# Shaping a nanobody against a MarR family regulator

The target is a MarR family transcriptional regulator from Actinomycetes. The site is mostly helical, with nonpolar, polar and charged side chains. The binder is a nanobody, numbered sequentially along its chain.

Target sequence: MSATPNVNGQVIGQAHYATRAVLERQLARTGTTFHESVALNVLADSGAGVDRGHLVGRMTATLKIDDATALATVARLTGSALAEAVPGDECRIRLTDAGQELNRSIRTAVGEITARLYEGFEPEEMAVAGRLLTVLTARANAELELAGA

Starting nanobody: QVQLVESGGGLVQAGDSLRVSCAGSGFKFRLYIMGWFRQAPGKEREFVASIGIDGSTKYADSVRGRFTISRDNAESMMYLQMNSLKPEDTAVYYCAASNPWFGDTLTPGNADYWGQGTQVTVSS

A model of the two together, with the target as the first chain:
Amino acid sequence: MSATPNVNGQVIGQAHYATRAVLERQLARTGTTFHESVALNVLADSGAGVDRGHLVGRMTATLKIDDATALATVARLTGSALAEAVPGDECRIRLTDAGQELNRSIRTAVGEITARLYEGFEPEEMAVAGRLLTVLTARANAELELAGA
Amino acid sequence: QVQLVESGGGLVQAGDSLRVSCAGSGFKFRLYIMGWFRQAPGKEREFVASIGIDGSTKYADSVRGRFTISRDNAESMMYLQMNSLKPEDTAVYYCAASNPWFGDTLTPGNADYWGQGTQVTVSS
């Protein structure tokens, strides 16, 4: 057996890449990218529609991608009829019925994936890991804000 | 088959307390954000409270300090203790569950499962 690892950049990165790859395998069934799945979820959260700038901001903050990449992702969703401009308000975007259906199928797959991947963890150890990673993320974001200033 | 079943609603007087419950089955309850929404006649469904996988809680301003959300993962139960009830709290109360893969915010749009609701009526 290998040594007991501590939290470090490799452990964090490998967990992210591996769990993301499991989701991406499901997303590939519909030709959906990981970035698109994040955008679909943000749009579903908003219901009646979300300002384009707000959607882009949520994506860049979450995915650490640039504005151009976020805008290209949104354009693919609208070009595929998964999202649309709100009638009478070109600056607001909402999911179409097809986009809502796709997002619900993704959320079903996520439920199944998490049930398998989180099998057997103690509630206390999950809580500790969650608190640590939340604080670490906030500190990293603060570093990025200082660098961008 | 996933089910969320609310219970414990009823008619009470202003100032009374009431506890509503939600029983979850058919999914890994402990892996879901759980919460309560309410809908009064002629109004939009509104957020009341949520409790995360880690036990962290969020409340609507209108209920903060009066309502307490809790969960019992071993029994797959969520509770809402409602104290100092007001006529304005009269509504159908809905249990909701959301998988937090993409975030820890519970909204009507990201709720994966809903209960059928339990009526709470507060008379003056």

Every structure and change in binding here comes from computation, not experiment. Each variant is compared with its parent, the best design so far.

## 1. Positions 30 and 101

How does changing binder arginine 30 to lysine and tryptophan 101 to isoleucine affect affinity? It is predicted to fall far short of the parent's.

In the parent, Arg30 in CDR1 hydrogen-bonds to the target's Tyr118 backbone, and Trp101 in CDR3 covers target Thr19, Leu23, Val110, Ile113 and Thr114. The variant has no reliable placement. Isoleucine may be too small for that patch, but neither substitution is tested alone.

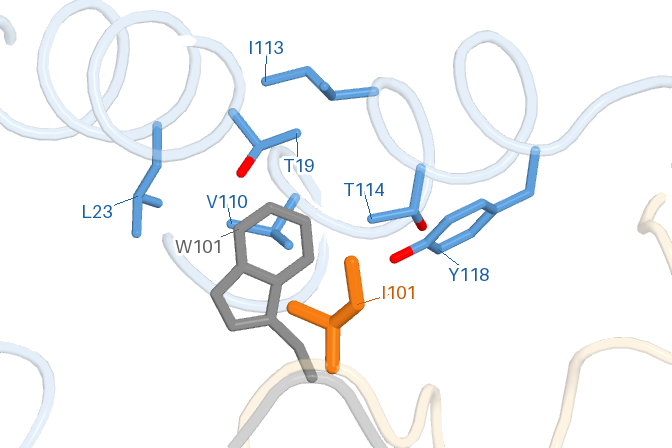
Tryptophan 101 to isoleucine near target Leu23, Val110 and Ile113, with the old side chain gray, the new orange and target residues blue. These views use one predicted model apiece and draw its polar contacts as dashes; the text counts only contacts that most of the models share.

## 2. Position 30

What does binder arginine 30 to tyrosine do to complex formation? It is predicted to leave it about the same.

The hydrogen bond to target Tyr118 disappears and tyrosine finds no lasting contact, so that bond seems dispensable.

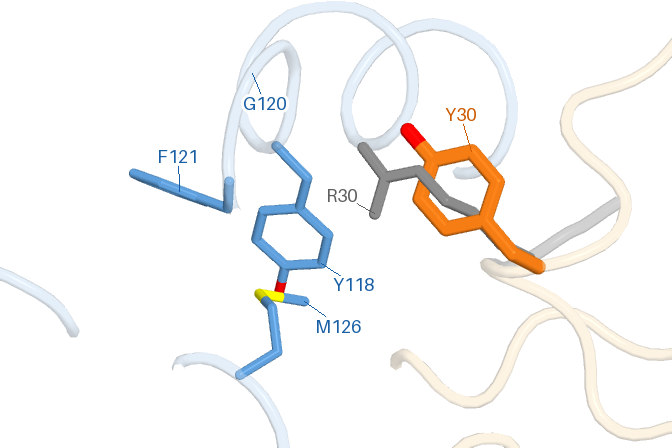
Arginine 30 to tyrosine near target Tyr118 and Met126.

## 3. Position 98

Is it true that binder serine 98 to glycine weakens binding? No, the variant is predicted to bind about as well.

This CDR3 position loses its hydrogen bond to target Arg107. Possibly in compensation, binder Thr107 meets target Asp45, and binder Asn110 bonds to target Asn41.

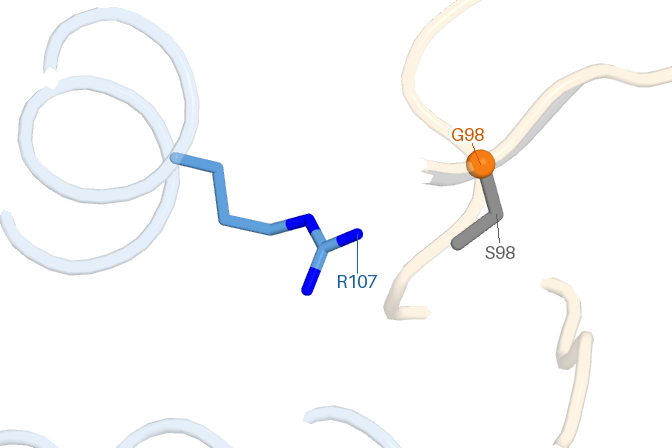
Serine 98 to glycine beside target Arg107.

## 4. Positions 31 and 109

What happens with binder leucine 31 to phenylalanine and glycine 109 to leucine? Predicted binding drops sharply.

Leu31 in CDR1 rests on target Tyr118 and Met126, while Gly109 in CDR3 grazes target Ala44. With both enlarged, no convincing complex emerges. Crowding or lost backbone freedom at either position could be responsible.

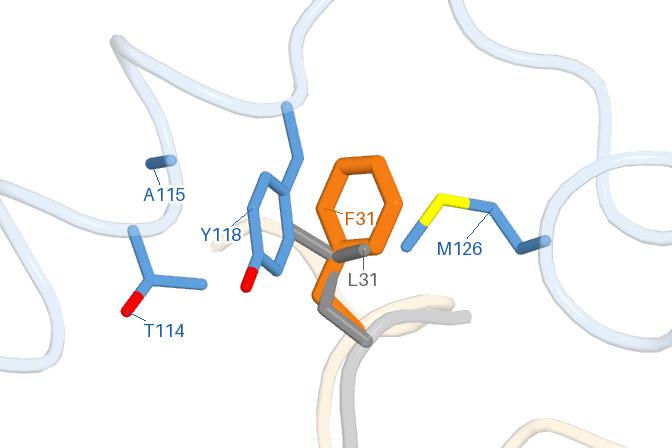
Leucine 31 to phenylalanine near target Tyr118 and Met126.

## 5. Position 30

Could binder arginine 30 to asparagine tighten the hold? No, the predicted hold stays similar.

Asparagine gives up the bond to target Tyr118 and only brushes Met126, while binder Leu31 gains target Thr114. Again, arginine appears replaceable.

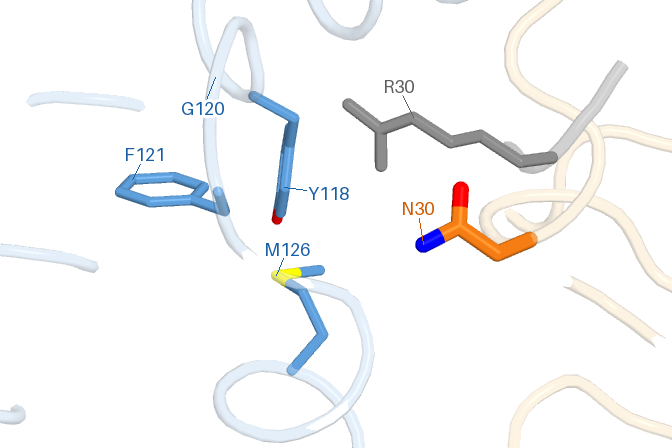
Asparagine replacing arginine 30 near target Tyr118 and Met126.

## 6. Position 102

How does binder phenylalanine 102 to histidine compare in affinity? It is predicted to fall far below the parent.

Phe102 in CDR3 nestles against target Ser37, Val38, Asn41 and Ile106. With histidine, the binder cannot be placed confidently. A smaller, more polar ring is probably costly to bury there.

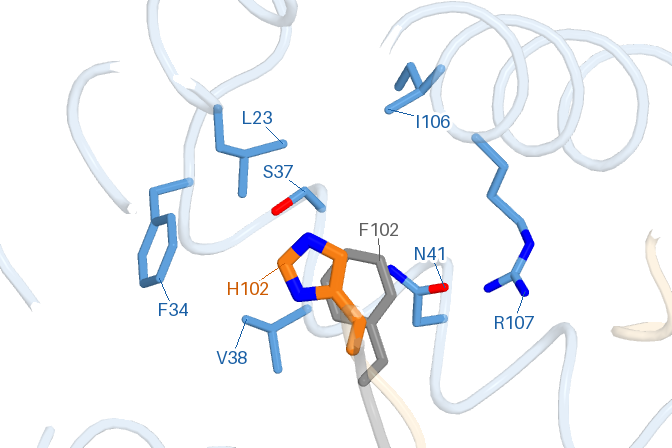
Phenylalanine 102 to histidine among target Val38, Asn41 and Ile106.

## 7. Positions 102 and 112

What do binder phenylalanine 102 to proline and aspartate 112 to glycine mean for complex formation? It is predicted to be strongly disfavoured.

The substitutions remove Phe102's ring and CDR3's salt bridge from Asp112 to target Arg107, leaving no dependable complex. Given variant 6, losing the ring may suffice, though the two effects are not separated.

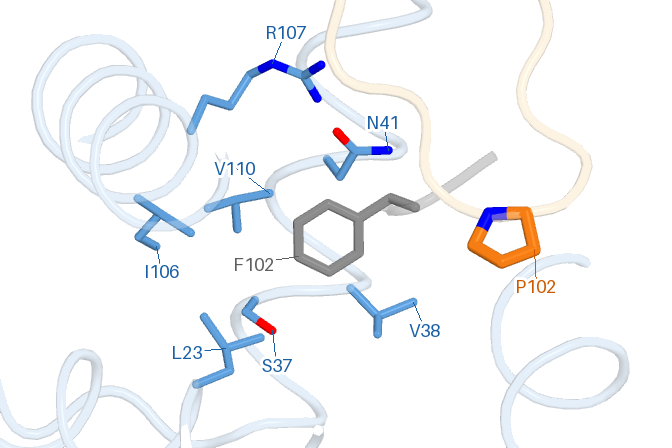
Phenylalanine 102 to proline, overlaid on the parent's pose, near target Val38 and Ile106.

## 8. Positions 54 and 98

Does the binder bind less well with aspartate 54 to serine and serine 98 to aspartate? Yes, far less well, by prediction.

Asp54 in CDR2 has no consistent contact, and Ser98 bonds to target Arg107. Aspartate might seem a natural partner for arginine, yet the variant finds no clear position. The contacts do not reveal why, or which substitution matters.

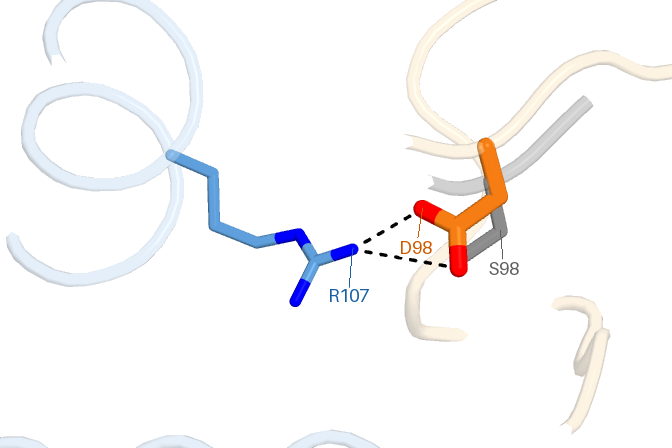
Serine 98 to aspartate beside target Arg107.

## 9. Position 110

What happens with binder asparagine 110 to histidine? Predicted binding stays put.

This CDR3 residue trades its hydrogen bond to target Asp45 for one to the Asn41 backbone. It lies against target Ala44 and Asp45 and keeps its backbone bond to Arg107, apparently an even exchange.

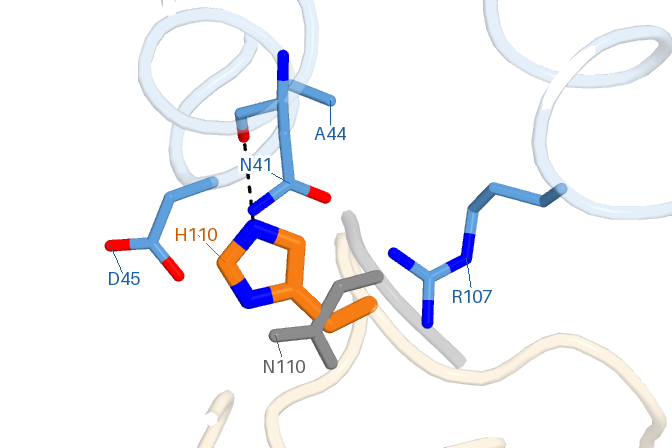
Asparagine 110 to histidine near target Asn41, Ala44, Asp45 and Arg107.

## 10. Position 28

Could binder lysine 28 to leucine give a tighter hold? Yes, the predicted hold is tighter, and this variant becomes the parent.

Lysine in CDR1 touches target Ala115 and forms a salt bridge with Glu119, whereas leucine settles against Tyr118. Covering that ring may be worth more than an ion pair competing with water. Binder Arg30 now reaches target Pro123 and Phe102 reaches Phe34, while Asn99 loses target Val110 and Trp101 loses Thr114.

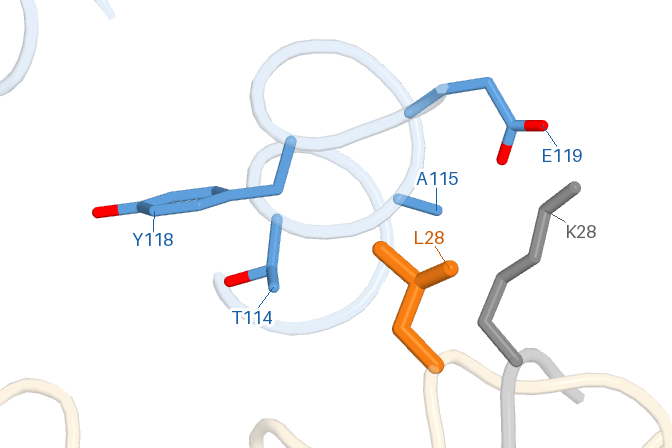
Lysine 28 to leucine near target Ala115, Tyr118 and Glu119.

## 11. Position 32

How does binder tyrosine 32 to leucine compare in affinity? It is predicted to fall short of the parent.

Tyr32 in CDR1 only skims target Gly111, and leucine makes no stable contact. Yet despite some new packing elsewhere, binder Leu28 leaves target Tyr118, and Ser98 and Asn99 lose hydrogen bonds to target Arg107 and Thr114. Tyrosine may brace the binding loops.

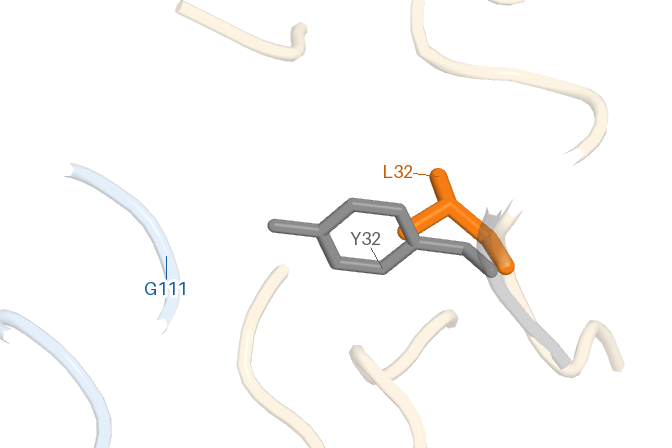
Tyrosine 32 to leucine near target Gly111.

## 12. Position 30

What does binder arginine 30 to tyrosine do in the current parent? Complex formation is predicted to be favoured, and Tyr30 is carried forward.

Arginine touches target Pro123, while tyrosine spans Pro123 and Met126, which binder Leu31 relinquishes. A flat ring plausibly suits this nonpolar pair. The same substitution was neutral in variant 2, so Leu28 seems to position the loop to use it.

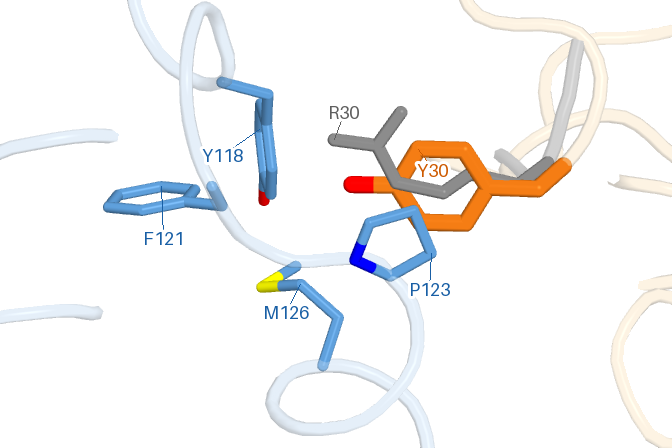
Arginine 30 to tyrosine near target Pro123 and Met126.

## 13. Position 101

Is it true that binder tryptophan 101 to phenylalanine weakens binding? No, predicted binding is about as good, and the parent stays.

The smaller ring loses target Thr19 and Ile113 but keeps Leu23 and Val110, which may be the essential part of the patch.

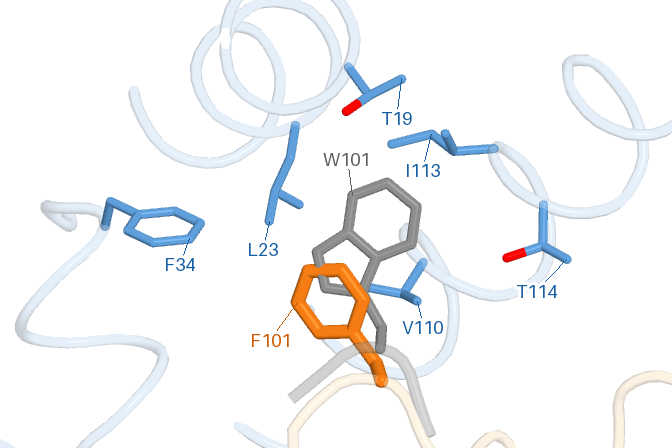
Tryptophan 101 to phenylalanine near target Leu23, Val110 and Ile113.

## 14. Position 30

What happens with binder tyrosine 30 to valine? Predicted binding goes down.

Valine keeps target Met126, which binder Leu31 also regains, but misses Pro123. Nonpolar character alone seems insufficient without tyrosine's reach.

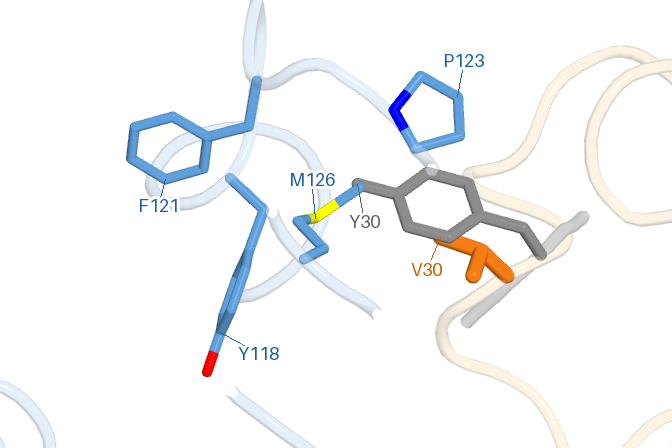
Tyrosine 30 to valine near target Pro123 and Met126.

## 15. Position 32

Could binder tyrosine 32 to histidine tighten the hold? No, the predicted hold is looser.

Histidine loses the faint contact with target Gly111, and CDR3's contacts shift. Binder Trp101 leaves target Ile113 and gains a backbone bond to Asn41, while Phe102 trades target Leu23 and Asn41 for Thr62. This again suggests that tyrosine supports the loops.

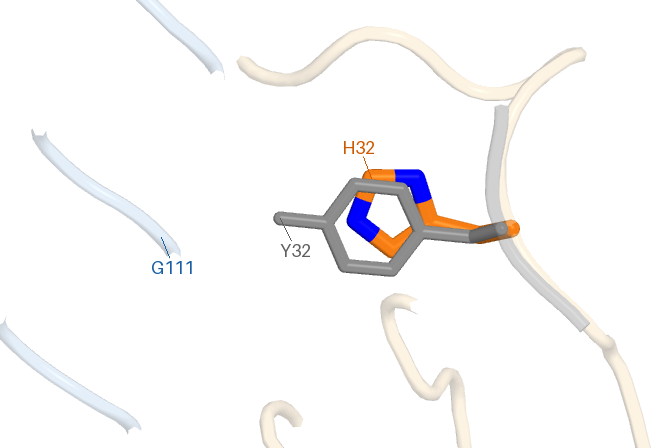
Tyrosine 32 to histidine near target Gly111.

## 16. Positions 31 and 98

How does changing binder leucine 31 and serine 98, both to phenylalanine, affect affinity? It is predicted to fall below the parent's.

Phe31 keeps target Tyr118 and adds Thr114, while Phe98 leans on target Arg107 instead of hydrogen-bonding to it. Binder Leu28 and Tyr30 also gain contacts. The added bulk may strain the loops, but the contacts single out neither substitution.

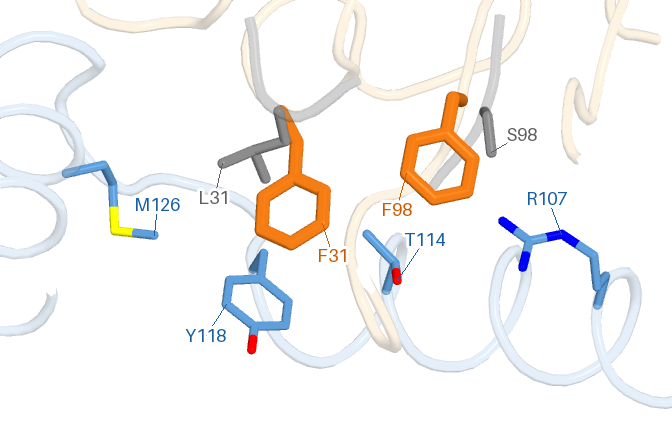
Leucine 31 and serine 98 to phenylalanine near target Arg107, Thr114 and Tyr118.

## 17. Positions 53 and 107

What do binder isoleucine 53 to threonine and threonine 107 to serine do to complex formation? It is predicted to be favoured, and both are kept.

Position 53 in CDR2 has no regular contact before or after. In CDR3, Thr107 rests against target Asp45, and serine adds a hydrogen bond to it. Binder Thr105 also meets Asp45, and Asn110 gains bonds to target Asn41 and Asn103. This polar network could explain the gain, though neither substitution is isolated.

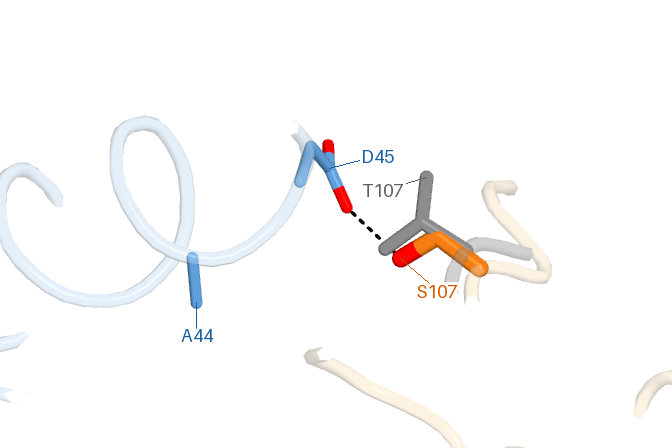
Threonine 107 to serine near target Ala44 and Asp45.

## What this target wants

Variant 17 is the best overall, carrying Leu28, Tyr30, Thr53 and Ser107. It is predicted to bind far better than the starting nanobody, with a confidently modelled interface.

Final nanobody: QVQLVESGGGLVQAGDSLRVSCAGSGFLFYLYIMGWFRQAPGKEREFVASIGTDGSTKYADSVRGRFTISRDNAESMMYLQMNSLKPEDTAVYYCAASNPWFGDTLSPGNADYWGQGTQVTVSS

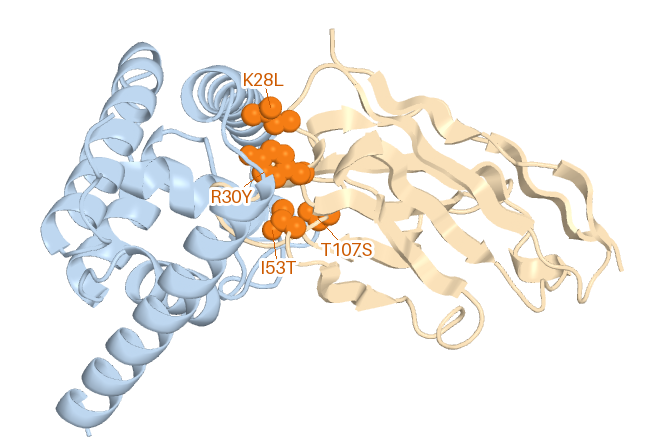
The final complex, with the target pale blue, the binder pale orange and side chains that differ from the start as orange spheres.

The predictions favour two nonpolar rings in CDR3: tryptophan or phenylalanine at 101 against target Leu23 and Val110, and phenylalanine at 102 against Val38 and Ile106. In CDR1, they favour Leu28 alongside Leu31 on target Tyr118, with Tyr30 spanning Pro123 and Met126.

Polar contacts complete the modelled interface. Binder Ser98, Asn99 and Asp112 engage target Arg107, while Ser107 and Asn110 bond to target Asp45. Glycine at 98 and histidine at 110 are tolerated.

The predictions argue against histidine at 102, valine in place of Tyr30, and leucine or histidine in place of Tyr32, which matters despite hardly touching the target. Isoleucine at 101, proline at 102, glycine at 112 and larger residues at 31, 98 or 109 also warrant caution, though each appears only in a paired substitution.